Substitutions in a minibinder against a bacterial ABM domain-containing protein

The target is a bacterial ABM domain-containing protein, or possibly one domain of it. Its binding site is almost entirely helical, mixing alanines and larger hydrophobic side chains with polar and charged ones.

Target sequence: MTTLFVRHEVSDYTSWRKIYDAFHQVQKANGVTAEAVYRATDNPNDITVTHEFATLEAAQAFSKLEELKAAMSKGGVLGTPTVWFANKT

Starting minibinder, 81 residues: GKVEFEVKAKNPEEMIEKVKEEREKYKDNPSAFKHISVLISLLKIFQDDEKANFTLTDPESGKTFIAEVDFSKGVLRFREV

The starting binder meets the target mainly through its second helix. Every structure and binding effect described here is computed rather than measured.

1. Lys34→Tyr, in the binder's second helix, is predicted to diminish binding relative to the start. The lysine rests against target Ala29, and a rigid ring may fit there less easily than a flexible chain, though the mutant cannot be placed reliably enough to tell.

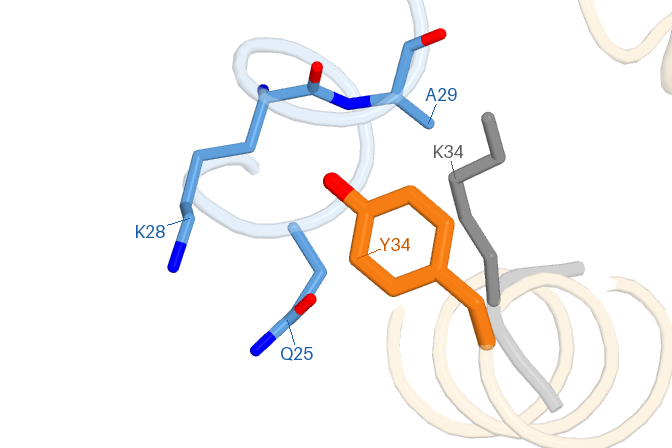
Lys34→Tyr, with the old side chain in gray, the new one in orange, and target Gln25, Lys28 and Ala29 in blue. These views use one predicted model apiece and draw its polar contacts as dashes; only those that persist from model to model count as bonds in the text.

2. With Ile45→Trp, further along that helix, the modelled interaction gets much weaker. The isoleucine nestles among target Ile19, Ala22, Phe23 and Lys74, a largely nonpolar patch if we include the lysine's carbon chain. The mutant has no dependable pose, but an indole is plausibly too large for that space.

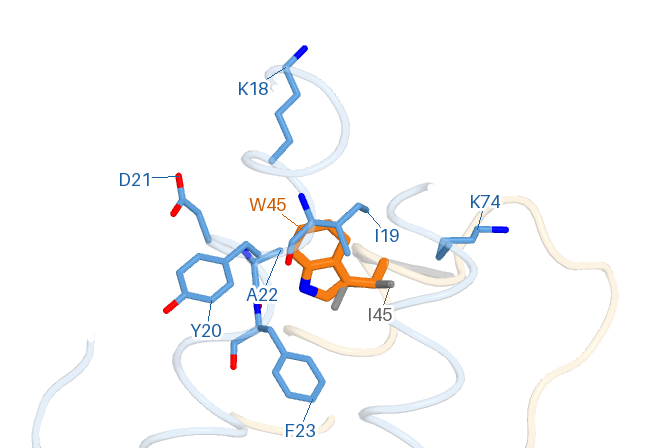
Ile45→Trp beside target Ile19, Ala22, Phe23 and Lys74.

3. Asp49→Pro, in the loop after the second helix, is predicted to diminish binding sharply. The aspartate forms a salt bridge with target Lys74. Proline removes that charge and restricts the backbone, and either change could explain why no clear binding mode emerges.

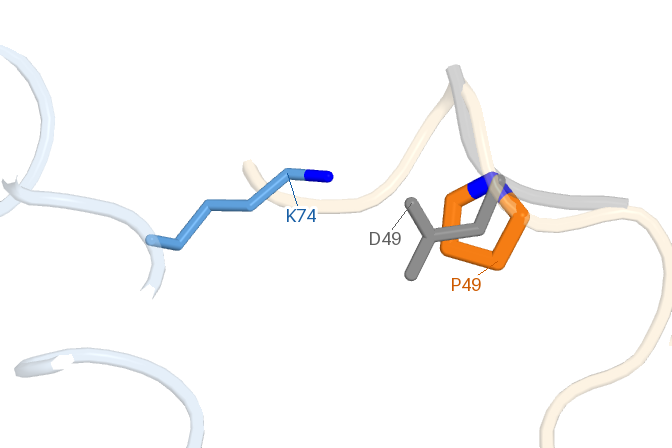
Asp49→Pro with target Lys74.

4. Ile45→Phe + Leu56→Tyr makes the modelled interaction far weaker. One ring replaces the isoleucine facing target Ile19 and Phe23, and another replaces a second-strand leucine that only grazes target Glu67. The pose becomes uncertain, and the two effects cannot be separated.

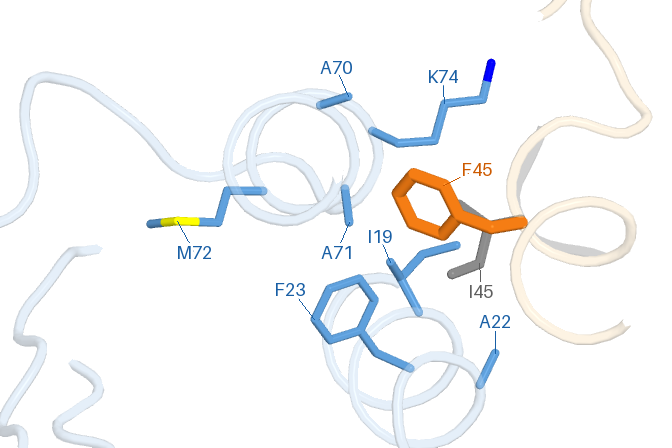
Ile45→Phe near target Ile19, Ala22, Phe23 and Lys74.

5. For Ile45→Glu, predicted binding falls steeply. One might imagine glutamate pairing with target Lys74, but no convincing complex forms. The likely cost is bringing a carboxylate against target Ile19, Ala22 and Phe23, where it would shed water with little compensation.

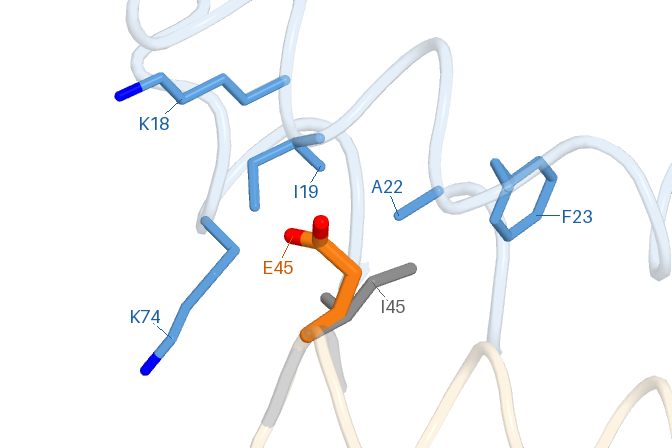
Ile45→Glu with target Lys18, Ile19, Ala22, Phe23 and Lys74.

6. Ile45→Asp + Asp49→Glu is predicted to diminish binding greatly. The binder's loop keeps a negative charge that could still reach target Lys74, whereas position 45 trades hydrophobic packing for a short acid. I suspect the latter, although there is no trustworthy pose and neither substitution appears alone.

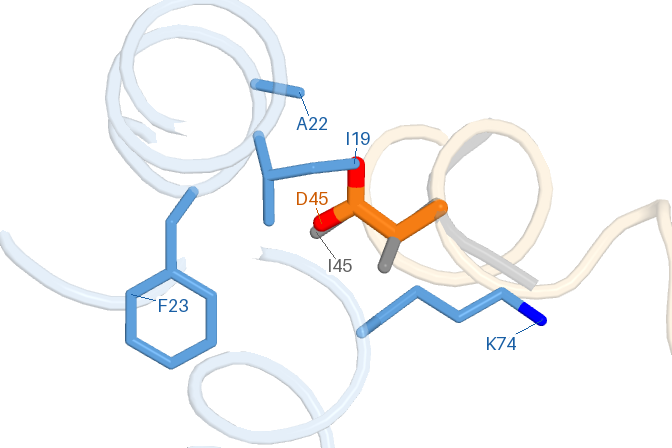
Ile45→Asp beside target Ile19, Ala22, Phe23 and Lys74.

7. With His35→Trp + Ile45→Thr, both in the second helix, the modelled interaction gets much weaker. The histidine only brushes target Ala29. Threonine keeps isoleucine's branching but offers the target's hydrophobic patch less carbon and a hydroxyl. That, or the tryptophan's bulk, may leave the binder without a defined pose.

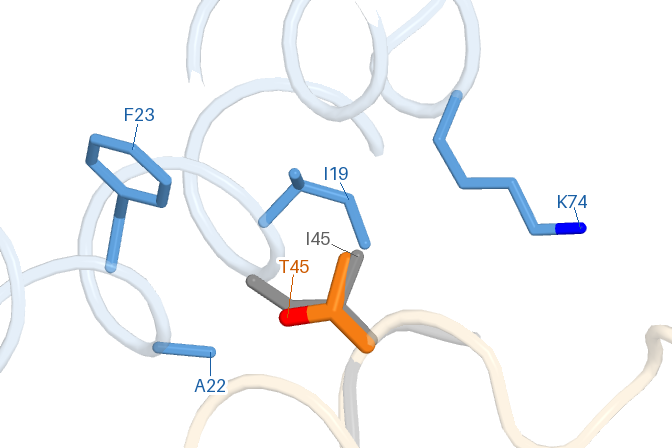
Ile45→Thr near target Ile19, Ala22, Phe23 and Lys74.

8. Leu42→Ile + Ile45→Tyr brings a large drop in predicted binding. The leucine lies against target Val26, one helical turn from binder Ile45, so neighbouring hydrophobic contacts change shape together. Poor steric fit is a reasonable guess, with the mutant's placement unresolved.

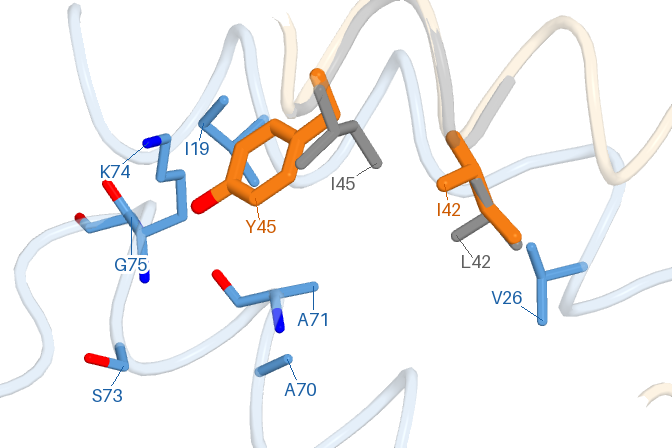
Leu42→Ile + Ile45→Tyr with target Ile19, Val26, Ala70 and Lys74.

9. Leu43→Ile, in the second helix, is predicted to boost binding greatly, and this mutant replaces the start as the running best. Neither side chain makes a lasting contact with the target. Elsewhere, binder Phe54 on the second strand now meets target Glu67 and Ala70, while binder Leu42 leaves target Val26. Moving the branch point may adjust the binder's internal packing and so present the strand differently.

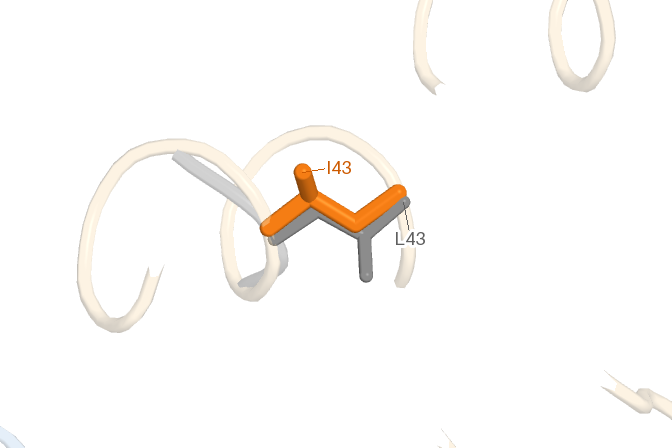
Leu43→Ile, with no target residue near enough to draw.

10. Adding Val19→Ala + Val38→Ala to the running best makes the modelled interaction far weaker. Binder position 19, in the first helix, has no steady partner on the target, and Ala38 still touches target Val26 as the valine did. However, the pose shifts: binder Asp48 loses its salt bridge to target Lys74, and binder Phe54 loses target Ala70. Trimming both valines may loosen the packing that orients the binder.

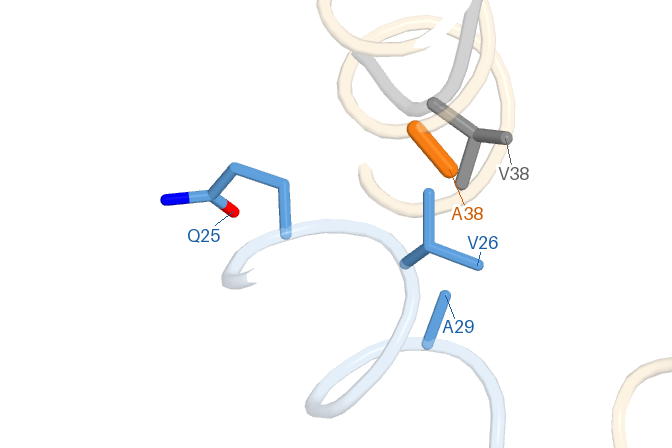
Val38→Ala with target Gln25, Val26 and Ala29.

11. Pro12→Ala + Val38→Ala is predicted to diminish binding. Binder position 12, in the first helix, stays out of contact, and Ala38 retains target Val26. Binder His35 gains target Ala29 and binder Leu42 gains target Val26 and Glu67, while binder Phe54 loses target Ala70. These contacts do not readily explain the decline.

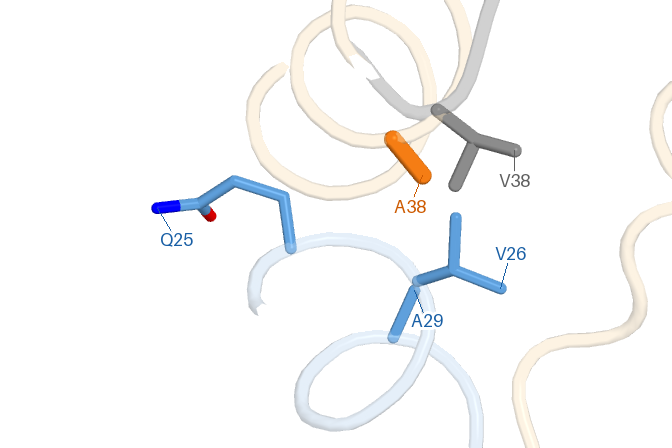
Val38→Ala beside target Gln25, Val26 and Ala29.

12. With Pro12→Ala alone, the modelled interaction gets stronger, and the substitution joins Leu43→Ile in the running best. Neither residue engages the target, so the benefit is presumably indirect, perhaps reflecting alanine's preference for helices. The comparison also identifies Val38→Ala as the liability in the previous mutant.

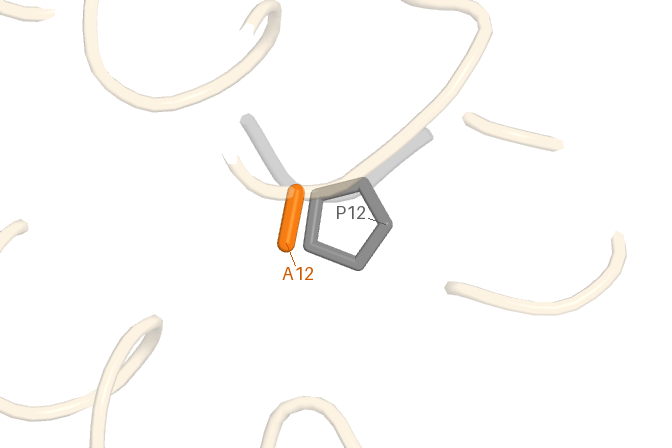
Pro12→Ala, with no target residue close enough to show.

13. Pro59→Arg, in a binder loop, is predicted to diminish binding severely. The proline makes only glancing contact with target Ala29 and Asn30, and the mutant finds no reliable pose. In this background, which has Val38, the loop may need proline's rigidity or lack room for arginine.

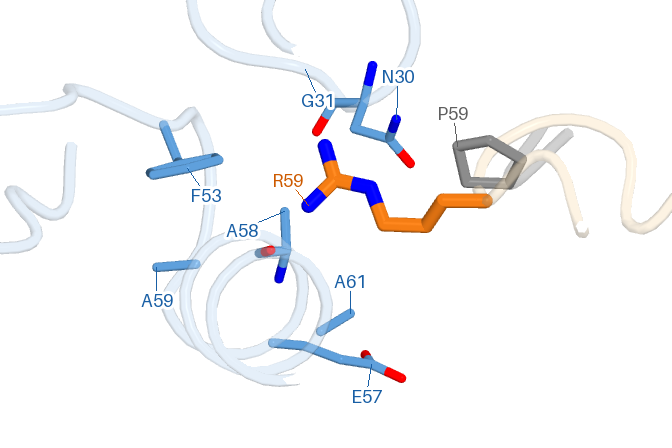
Pro59→Arg near target Asn30, Glu57, Ala58 and Ala61.

14. Lys34→Gly + Ser37→Val leaves the modelled interaction much weaker. In the running best, the lysine just skims target Ala29 and the serine sits against target Gln25. Glycine can destabilize a helix, and valine puts a branched nonpolar group beside a polar partner. Either could contribute, and the new geometry is uncertain.

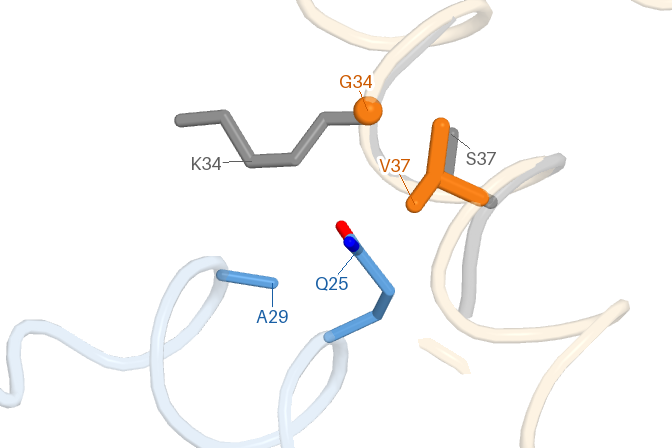
Lys34→Gly + Ser37→Val with target Gln25 and Ala29.

15. For Val38→Gln + Ile45→Phe, binding is predicted to diminish sharply. A longer, polar side chain replaces the valine on target Val26, and a ring replaces the isoleucine in the hydrophobic patch. No credible pose results. This echoes mutant 4, although neither mutant isolates the phenylalanine.

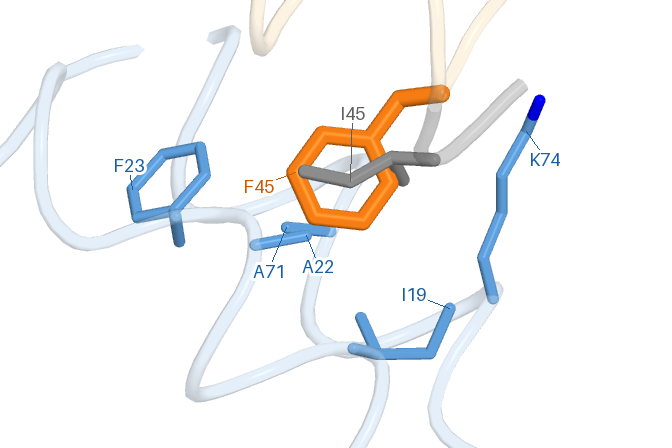
Ile45→Phe beside target Ile19, Ala22, Phe23, Ala71 and Lys74.

16. With Lys44→Met + Pro59→Asn, the modelled interaction gets far weaker. Both original residues are peripheral, the second-helix lysine grazing target Ala22 and the proline target Ala29 and Asn30. Such light contacts hardly explain the loss of a defined pose, so altered charge or loop flexibility may be involved.

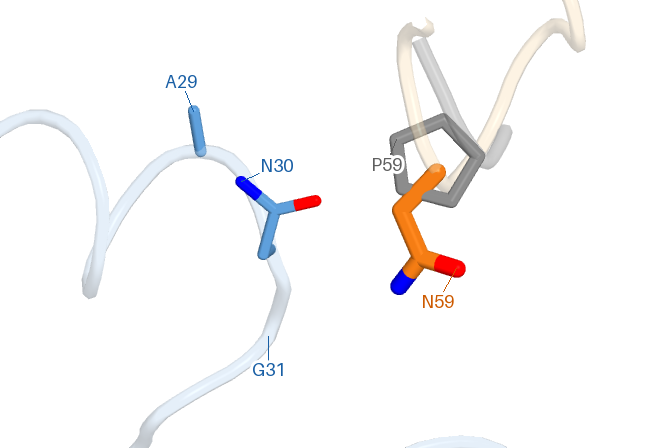
Pro59→Asn with target Ala29, Asn30 and Gly31.

17. Val38→Ala + Pro59→Arg is predicted to boost binding, and both substitutions enter the running best. Ala38 keeps its contact with target Val26, while Arg59 now lies along target Glu57, Ala58 and Ala61. Its charge may suit the glutamate and its carbon chain the alanines. Binder His35 also gains target Ala29, and binder Leu42 gains target Val26 and Glu67, as in mutant 11. Each substitution was unfavorable without the other, so perhaps the smaller alanine lets the helix settle where the arginine can reach its partners.

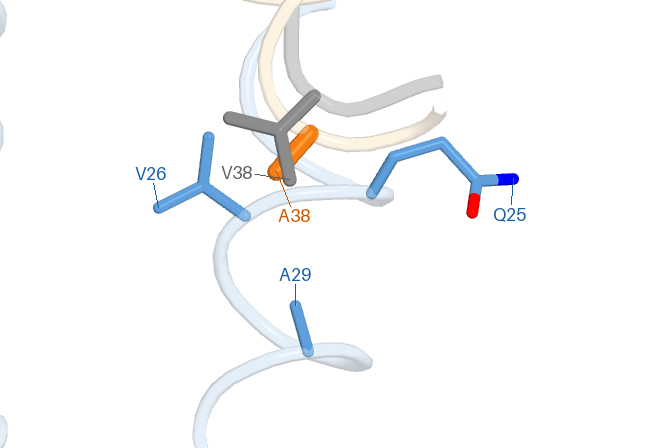
Val38→Ala near target Gln25, Val26 and Ala29.

18. Ser37→Tyr makes the modelled interaction much weaker. The serine fits against target Gln25, right beside binder Ala38. A phenol ring probably crowds this close approach between helices, though the mutant's position is too uncertain to show a clash.

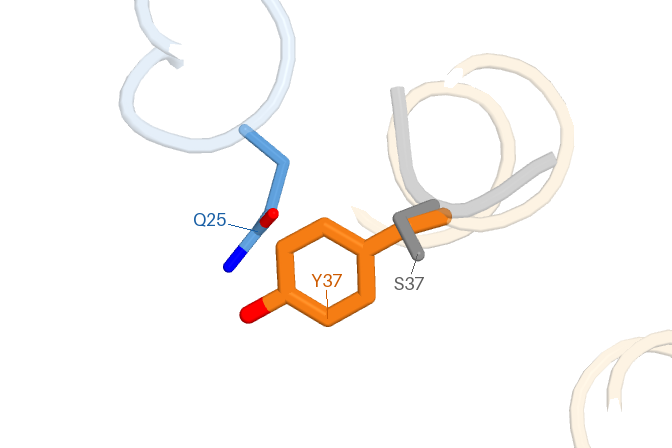
Ser37→Tyr with target Gln25.

19. Ile45→Asn is predicted to diminish binding greatly. Asparagine is near isoleucine in size, but its amide would face target Ile19, Ala22 and Phe23, and no secure pose emerges. This suggests that polarity, even without charge, is enough to spoil the contact.

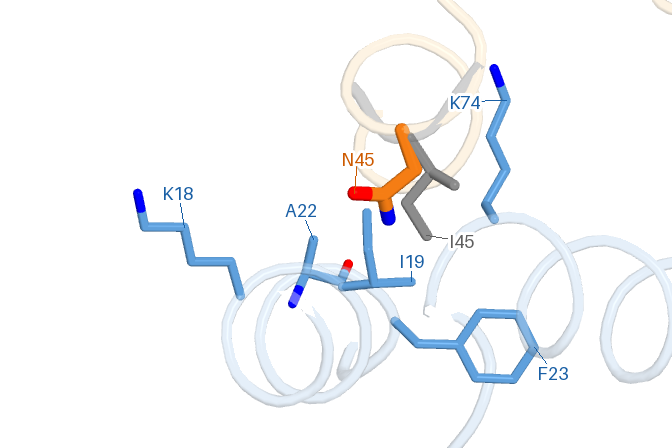
Ile45→Asn beside target Ile19, Ala22, Phe23 and Lys74.

The best design overall is mutant 17, carrying Pro12→Ala + Val38→Ala + Leu43→Ile + Pro59→Arg. Its predicted binding is far stronger than that of the start, and its interface is modelled with confidence.

Final sequence: GKVEFEVKAKNAEEMIEKVKEEREKYKDNPSAFKHISALISLIKIFQDDEKANFTLTDRESGKTFIAEVDFSKGVLRFREV

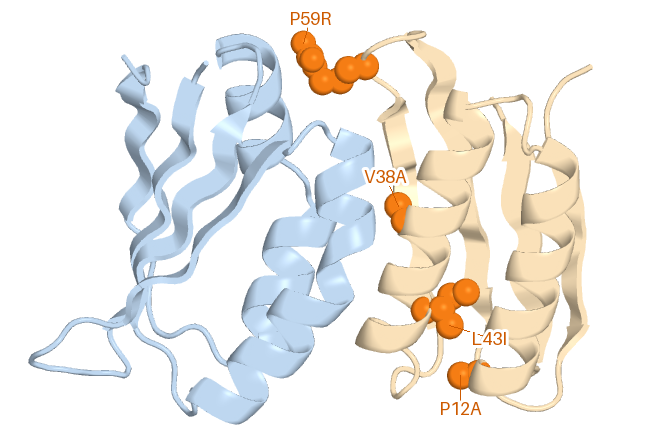
The whole final complex, with the target pale blue, the binder pale orange, and side chains that differ from the start as orange spheres.

The predictions favor a binder whose second helix sets isoleucine at position 45 against target Ile19, Ala22, Phe23 and Lys74. Hydrophobic neighbours support it, with binder Leu42 on target Val26 and Glu67, and binder Phe46 on target Ala70 and Lys74. Small residues suit the closely apposed stretch: binder Ser37 meets target Gln25, and binder Ser41 hydrogen bonds to the backbone of target Ala22 and Gln25. Binder Lys34 and His35 cover target Ala29.

Beyond the helix, the favored design keeps acidic Asp49 paired with target Lys74, and its second strand engages target Glu67 through Phe54 packing and a Thr55 backbone hydrogen bond. Binder Ala38 and Arg59 are favored only as a pair, while Ile43 and Ala12 appear to help indirectly. The predictions argue against aromatic, polar or acidic replacements for binder Ile45, tyrosine at positions 34 or 37, and proline in place of Asp49.